Editing a nanobody against a Leptolyngbya boryana transport-associated protein

The target is a transport-associated protein from Leptolyngbya boryana, possibly a single domain of it: MTSSLLSKIPPERVGLTGEYDHSGLAKRVLQAFQAEFSSEELEGVRVTQRGKIVVLLGSVADDHMLARLVWIALRAEGAIGVETTGIRLK

The starting binder is a nanobody, numbered sequentially along its chain: QVQLQESGGGLVQAGGSLTLSCAVSGLALSNSETGWFRQAPGKEREFVAAINWPKRLTYYTDSVKGRFTISRDNAKNTVFLQMNSLKPEDTAVYYCAAERTDGGRYIIGSTSYRYWGQGTQVTVSS

Predicted starting complex, target first:
Amino acid sequence: MTSSLLSKIPPERVGLTGEYDHSGLAKRVLQAFQAEFSSEELEGVRVTQRGKIVVLLGSVADDHMLARLVWIALRAEGAIGVETTGIRLK
Amino acid sequence: QVQLQESGGGLVQAGGSLTLSCAVSGLALSNSETGWFRQAPGKEREFVAAINWPKRLTYYTDSVKGRFTISRDNAKNTVFLQMNSLKPEDTAVYYCAAERTDGGRYIIGSTSYRYWGQGTQVTVSS
Repeated sequence: MTSSLLSKIPPERVGLTGEYDHSGLAKRVLQAFQAEFSSEELEGVRVTQRGKIVVLLGSVADDHMLARLVWIALRAEGAIGVETTGIRLK
Repeated sequence: QVQLQESGGGLVQAGGSLTLSCAVSGLALSNSETGWFRQAPGKEREFVAAINWPKRLTYYTDSVKGRFTISRDNAKNTVFLQMNSLKPEDTAVYYCAAERTDGGRYIIGSTSYRYWGQGTQVTVSS
């Protein structure tokens, strides 16, 4: 089994277990956030997507945390951008 | 009319350094995302680095992280790419690109940038 089988699913539609998932990118991004932040730190943060663009919504503690979330999201396979216009600082 | 002009490319030995400049007219850098892309012969154009408003958020592709630094000078309306520890695989035409932003969008996909320079060649010999 090689990565060539994954080429049939657009990268932004690859789910958590490699299946087709319309929200696969958003779910993988949220999972990556949960690996680096506690549930308390992520309280109020929601992740959606518009195609290949990750959309962050809600609130975060400060600009440093926001920068970290953007970095993590941009590394997700299939992402070509991140929108943070829906994020407020607490 | 937005215009971007790259300069500073050239031939350099592996391990060397270069600074690329991108002079921007017709678009204030304080209201834009500006980035660098590169294209080696026969390959697709790839993202290298970008800087966004507000002024401090920078991001880089993994292969250049720690070696390249993007910066800007709003008074000169110019974006820079400091390239250190250059490797032969950094050989490419480097393009400056810009897009208007409200400060809440961070883009690494080339198709989302409207304005482009003509490119400057960087060649790294071993």

All structures and binding effects here are computed predictions, with no experimental measurements behind them.

What happens when the starting binder, the first template, receives Y59F, R105S and I107L? Its Y59, in CDR2, rests against target W71 and L74; in CDR3, R105 lies against target E83 and I107 grazes target I80 and G81. The predicted effect is neutral, so the template stays. The variant cannot be placed reliably on the target, and the edits could be individually harmless or could offset one another.

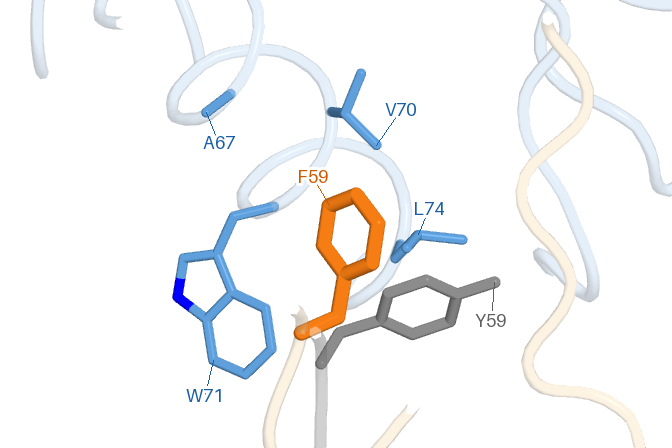
Binder Y59F is shown with target A67, V70, W71 and L74, with the old side chain gray, the new one orange and target residues blue. Only one of the repeated predictions is pictured each time, with dashes for its possible hydrogen bonds; the text follows the consensus of the predictions, so the two can differ.

How does I108Y fare in CDR3? Binder I108 nestles against target L74 and I80, and its backbone hydrogen-bonds to that of I80. The edit is predicted to destabilize the complex and is dropped. The new contacts are uncertain, but a long ring with a polar tip may fit poorly where a compact aliphatic side chain sat.

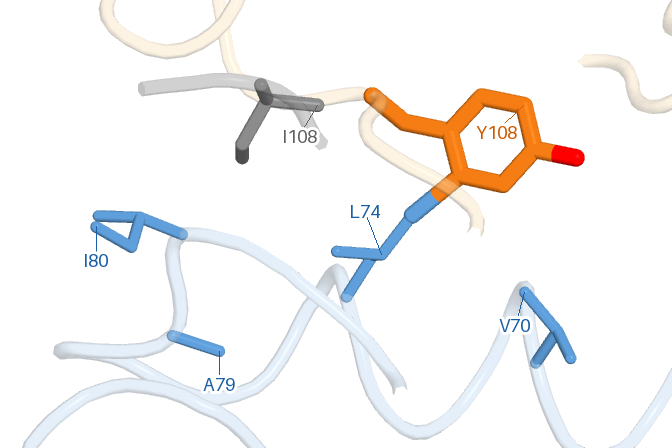
Binder I108Y is shown with target V70, L74, A79 and I80.

What does a methyl group do next door, in G109A? Binder G109 shares a backbone hydrogen bond with target I80. Predicted stability is about the same, and the template keeps glycine. No dependable structure emerges, though the result suggests that glycine's special flexibility is not essential here.

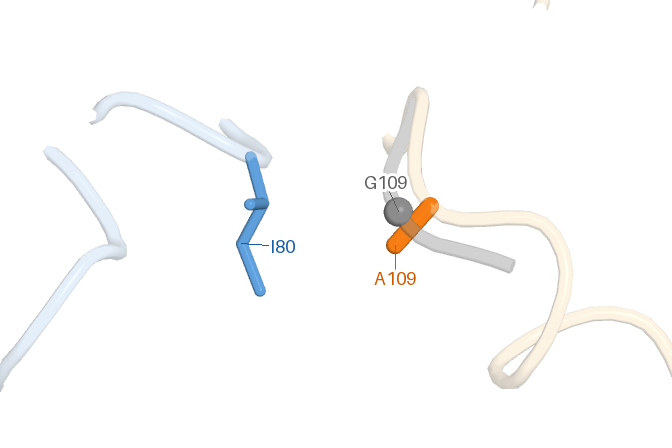
Binder G109A is shown with target I80.

What follows from S112F, farther along CDR3, where the binder's serine only brushes target I80? The predicted effect is negative, so serine stays. A bulky ring might crowd the loop or its approach to the target, but the modelled arrangement is too uncertain to tell.

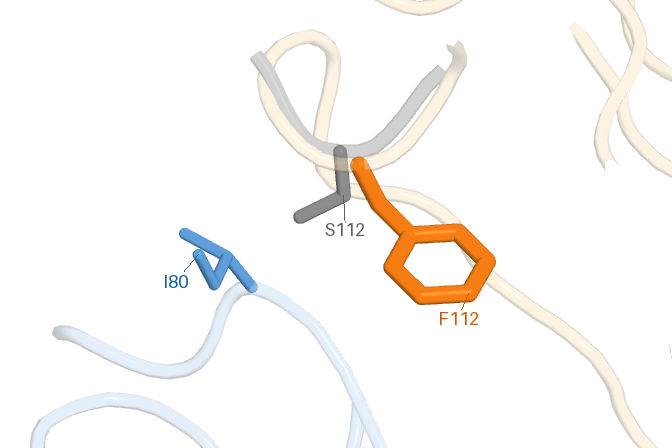
Binder S112F is overlaid on the template's pose beside target I80.

What do Y106F and G109Q do together? In CDR3, binder Y106 touches target V70 and T84 and pairs its backbone with target V82, while G109 pairs with target I80. The edits are predicted to stabilize the complex, and this variant becomes the template. F106 keeps the V70 contact and the V82 bond but leaves T84, and Q109 trades the backbone bond for packing against I80. Elsewhere, binder K55 gains a hydrogen bond to the backbone of target I87, and binder K65 no longer sits near the like charge of target R75. A ring without a hydroxyl may suit the nonpolar surface, and glutamine may cover more of I80, but neither edit can be credited alone.

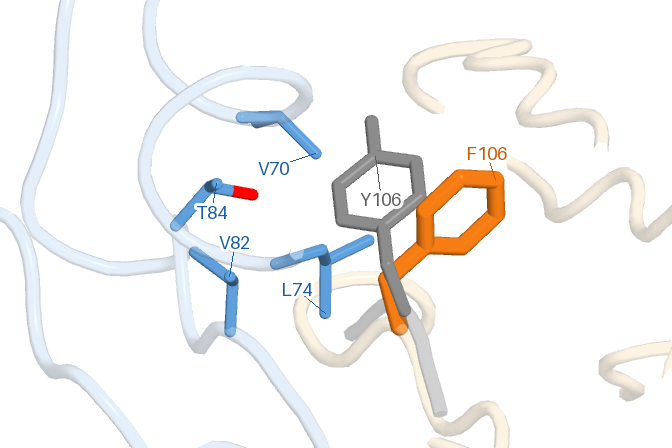
Binder Y106F is shown with target V70, L74, V82 and T84.

How does this template respond to K55R, R56G and R105V? In CDR2, binder K55 touches target T84 and bonds to the I87 backbone, while R56 has no lasting partner. Binder R105 forms a salt bridge with target E83 but lies near the positive target R50. Predicted stability hardly changes, and none of the edits is kept. R55 retains the I87 bond, forms a salt bridge with target D63 and meets target L66 and L89. G56 stays unengaged, and V105 merely rests against E83. Gaining one salt bridge may offset losing the other.

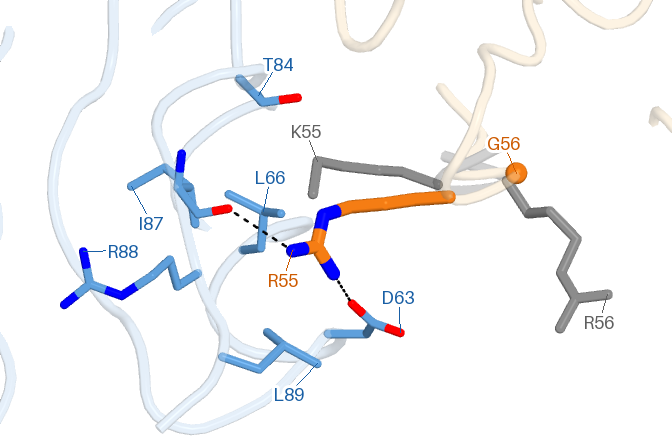
Binder K55R and R56G are shown with target D63, L66, T84, I87 and L89.

What if Y59E puts an acid where the binder's ring lies against target W71 and L74? The edit is predicted to destabilize the complex severely and is discarded. Its contacts cannot be assigned with confidence. Glutamate probably gives up the ring's broad packing surface while bringing a charge, which is costly to remove from water, to a hydrophobic part of the helix.

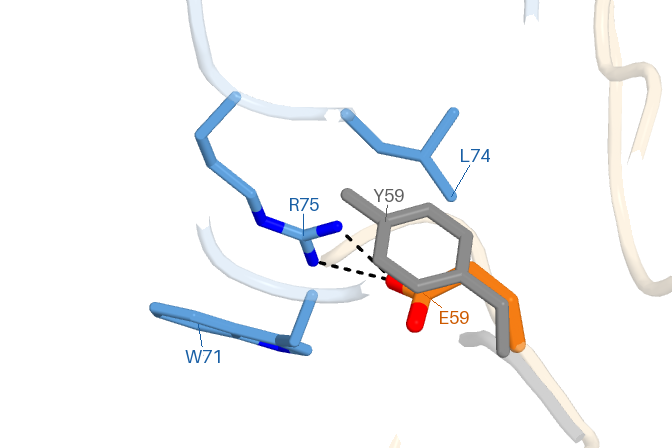
Binder Y59E is shown with target W71, L74 and R75.

What about Y59F alone, which removes only the hydroxyl from that ring beside target W71 and L74? The predicted effect is negative, and tyrosine remains. F59 touches the same residues, and binder L57 gains contact with target A67 and V70, but binder K55 loses its bond to the target I87 backbone. The ring's own contacts do not explain the result; a shift in how CDR2 sits might.

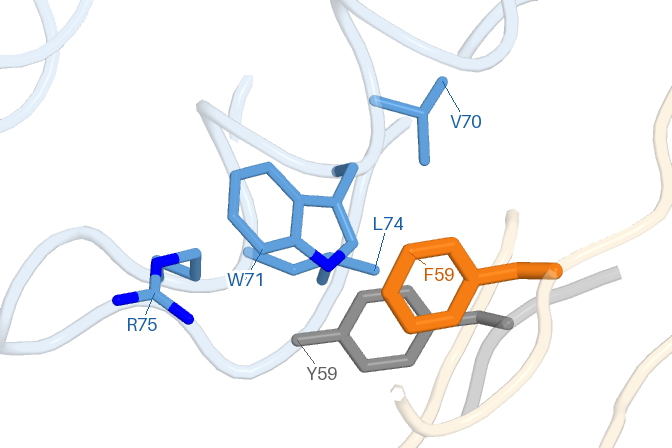
Binder Y59F is shown with target V70, W71, L74 and R75.

What comes of combining N52E and K55R in CDR2 with E99R in CDR3? Of the original binder residues, only K55 steadily engages the target, at T84 and the I87 backbone. The predicted effect is positive, and all three edits enter the template. R55 now forms a salt bridge with target D63 and leans on target L66, while binder L57 meets target A67. Arginine's reach and broad charged group plausibly suit an acid beside a leucine. Still, E52 and R99 could contribute through loop shape or charge despite making no persistent target contact, so the gain belongs to the set.

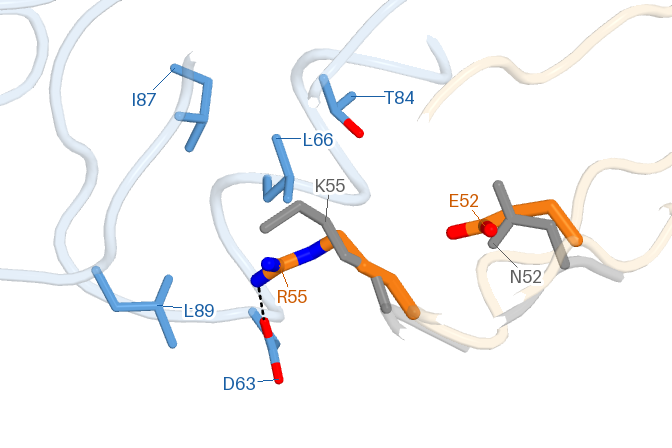
Binder K55R and N52E are shown with target D63, L66, T84, I87 and L89.

How do Y59F and F106P fare as a pair? Binder Y59 lies against target W71 and L74, while F106 touches target V70 and L74 and shares a backbone hydrogen bond with target V82. The predicted effect is strongly negative, leaving the template as it is. No trustworthy binding geometry results. Proline lacks both an aromatic ring and a backbone NH, so it could disrupt packing and strand pairing at once, although Y59F may share the blame.

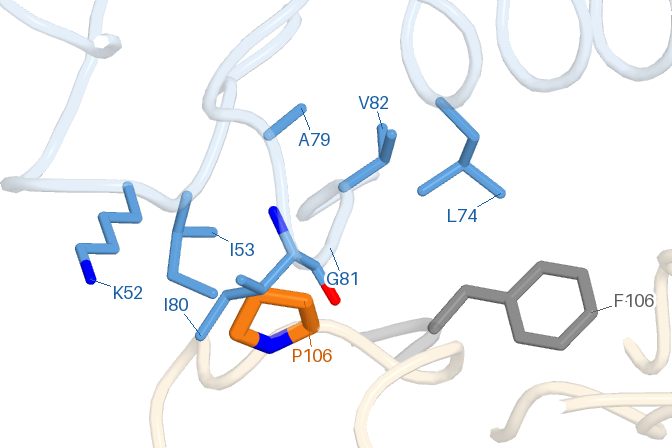
Binder F106P is overlaid on the template's pose near target I53, L74, I80, G81 and V82.

What does I107S do in CDR3, where the binder's isoleucine only skims target I53, I80 and G81? It is predicted to stabilize the complex and is carried forward. S107 hydrogen-bonds to the I80 backbone, and the wider interface adjusts. Binder F47 meets target W71, R55 bonds to the target T84 backbone, and L57 reaches target D63. Meanwhile, binder Y59 leaves target L74, F106 leaves target V70, and G104 loses its backbone bond to T84. A small polar residue may suit the target's backbone here better than a loosely packed hydrophobic one, letting the binder settle differently.

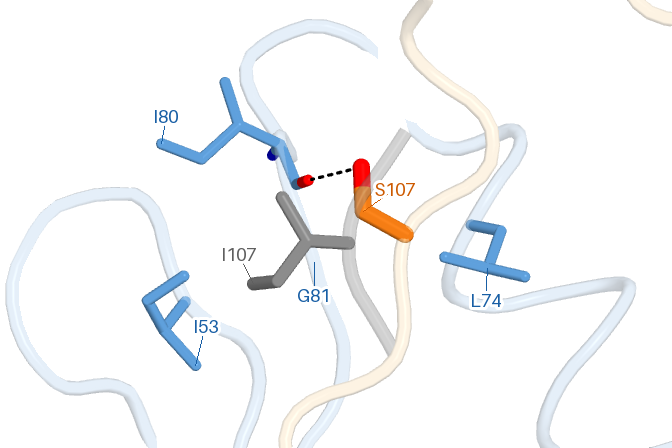
Binder I107S is shown with target I53, L74, I80 and G81.

What is the effect of adding a negative charge with T111D? Binder T111, in CDR3, has no regular contact with the target. The complex is predicted to be about as stable as before, so the edit is not adopted. D111 finds no target partner either, which probably explains the indifference.

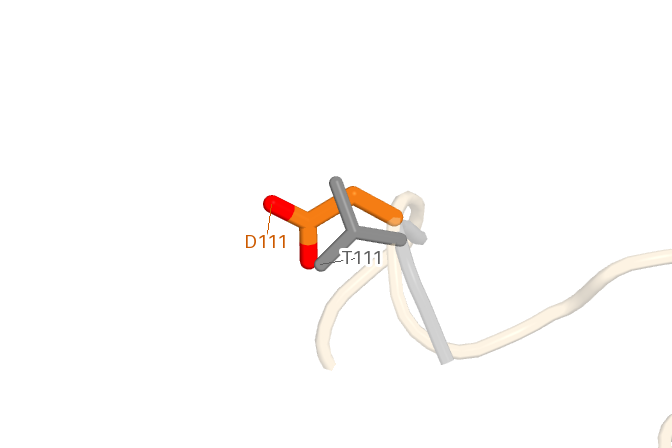
Binder T111D is shown, with no target residue near enough to draw.

And what of T101S, which trims a methyl group from another CDR3 residue that does not consistently reach the target? The predicted effect is neutral, and the template keeps threonine. S101 is likewise unengaged, so the methyl appears to matter little to the interface.

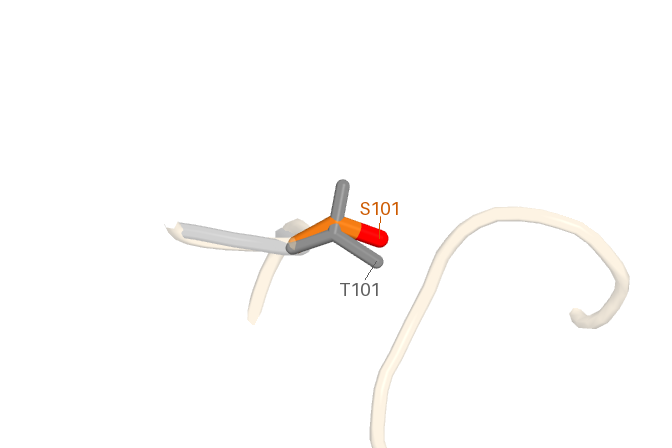
Binder T101S is shown without target residues, as none lies close enough.

What happens with Y59I and R105K together? Binder Y59 now covers target A67, V70 and W71. Binder R105 touches target I53 and forms a salt bridge with target E83, still close to target R50. The pair is predicted to destabilize the complex and is set aside. I59 keeps A67 and V70 but misses W71, while K105 keeps the salt bridge and leaves I53 and R50. Binder R55 also loses a hydrogen bond to target T84. Binder D62, G104 and F106 gain contacts with target W71, T84 and V70, respectively, apparently without compensating. Lost aromatic packing on W71 is a plausible cause, though the edits are not separated.

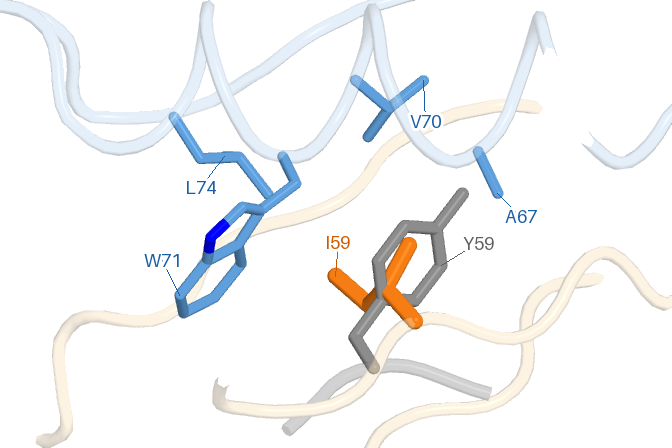
Binder Y59I is shown with target A67, V70, W71 and L74.

What does R105V do alone, replacing the binder arginine that touches target I53 and lies near both the attracting E83 and the repelling R50? The predicted effect is positive, and valine joins the template. V105 sits against target I53 and G81, with both the salt bridge and the repulsion gone. Compact nonpolar packing may be worth more than a charge in such mixed surroundings, and valine also favors an extended backbone. Its earlier appearance in a neutral variant involved other edits and a different template, where it touched E83 instead.

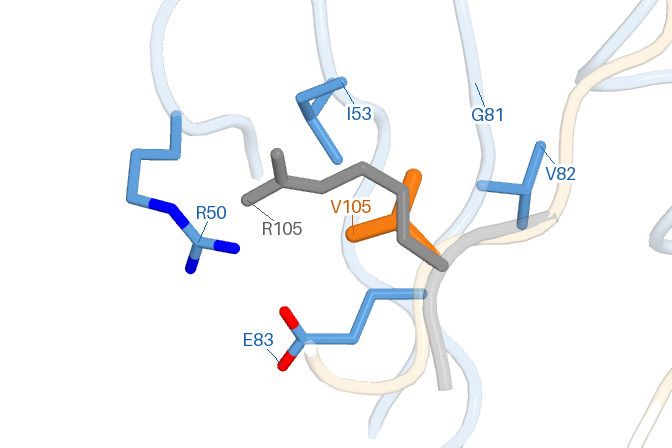
Binder R105V is shown with target R50, I53, G81, V82 and E83.

How do D102E and S110T affect the complex? Each adds a carbon to a binder CDR3 residue with no sustained target contact. Predicted stability is essentially unchanged, and neither is retained. E102 and T110 also stay clear of the target, so these conservative edits probably have little to act on.

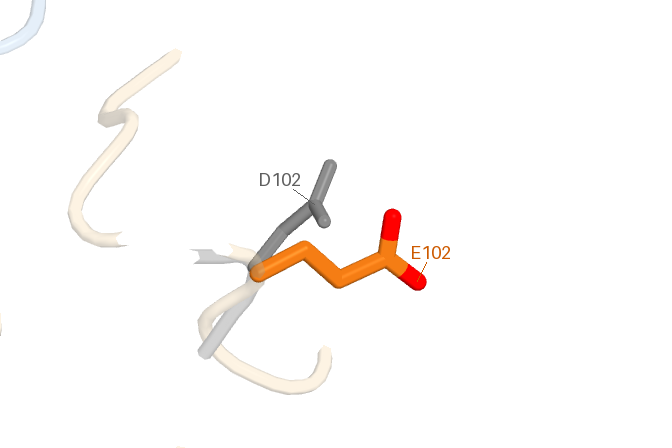
Binder D102E is shown, with no target residue within drawing distance.

What does Y59F do on the present template, where the binder's ring lies against target A67, V70 and W71? The predicted effect is neutral, so tyrosine stays. F59 preserves all of those contacts. The same edit was unfavorable when the ring lay against W71 and L74, which suggests that the hydroxyl's value depends on how the surrounding interface sits.

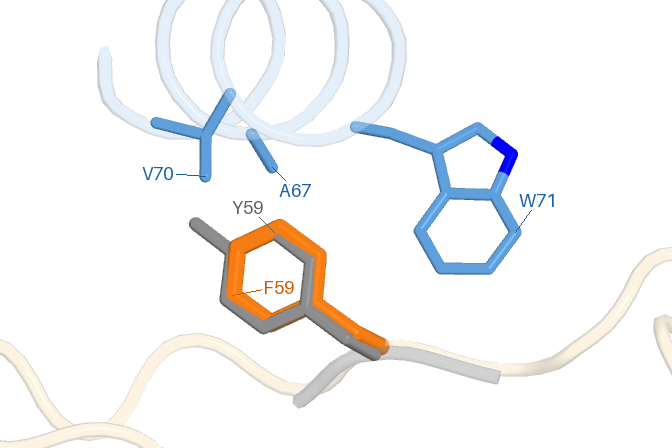
Binder Y59F is shown with target A67, V70 and W71.

What results from L57R with F106Y? Binder L57, in CDR2, rests on target D63 and L66, while F106 touches target L74 and pairs with the V82 backbone. The variant is predicted to destabilize the complex greatly and is rejected. R57 forms a salt bridge with D63 and touches target L66 and A67, and Y106 keeps phenylalanine's contacts. However, binder R55 loses its hold on L66 and the target T84 backbone. Neighboring arginines may compete around D63, and the restored hydroxyl may be costly to bury; either or both could be responsible.

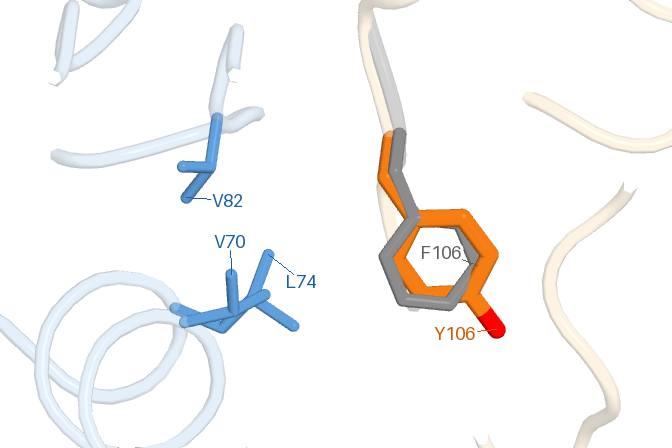
Binder F106Y is shown with target V70, L74 and V82.

The best design carries N52E, K55R, E99R, R105V, Y106F, I107S and G109Q. Its interface is modelled with confidence, and its complex is predicted to be far more stable than the starting one.

Its sequence is: QVQLQESGGGLVQAGGSLTLSCAVSGLALSNSETGWFRQAPGKEREFVAAIEWPRRLTYYTDSVKGRFTISRDNAKNTVFLQMNSLKPEDTAVYYCAARRTDGGVFSIQSTSYRYWGQGTQVTVSS

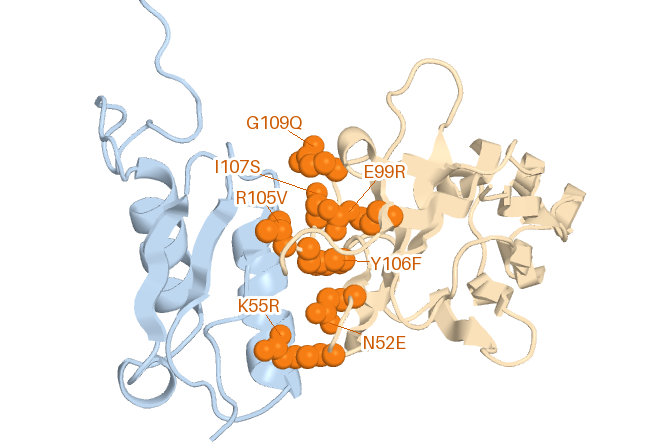
The whole final complex is shown with the target pale blue, the binder pale orange and side chains that differ from the start as orange spheres.

Against this target, the predictions favor a CDR3 that follows the backbone from target A79 to V82. That means a compact nonpolar residue at binder 105 against target I53 and G81, phenylalanine at 106 touching target L74 and pairing with V82, and a small polar residue at 107 bonding to the target I80 backbone. Binder 108 suits an aliphatic side chain against target W71 and L74. Glutamine at 109 covers target I80 and bonds to the A79 backbone, although its predicted benefit is seen only together with F106.

Along the target helix, the predictions favor an aromatic ring at binder 59 over target A67, V70 and W71. On evidence from combined edits, they also favor leucine at 57 beside target D63 and L66, and arginine at 55, which ends up touching L66 and hydrogen-bonding to target T84 and I87. The binder's framework completes this surface: F47 and D62 engage target W71, and D62 forms a salt bridge with target R75.

The predictions argue against an acid at binder 59 and large rings at 108 or 112. Less directly, they disfavor isoleucine at 59, proline at 106, and arginine at 57 combined with tyrosine at 106. Modest edits at 101, 102, 110 and 111, which lack steady target partners, are expected to change little.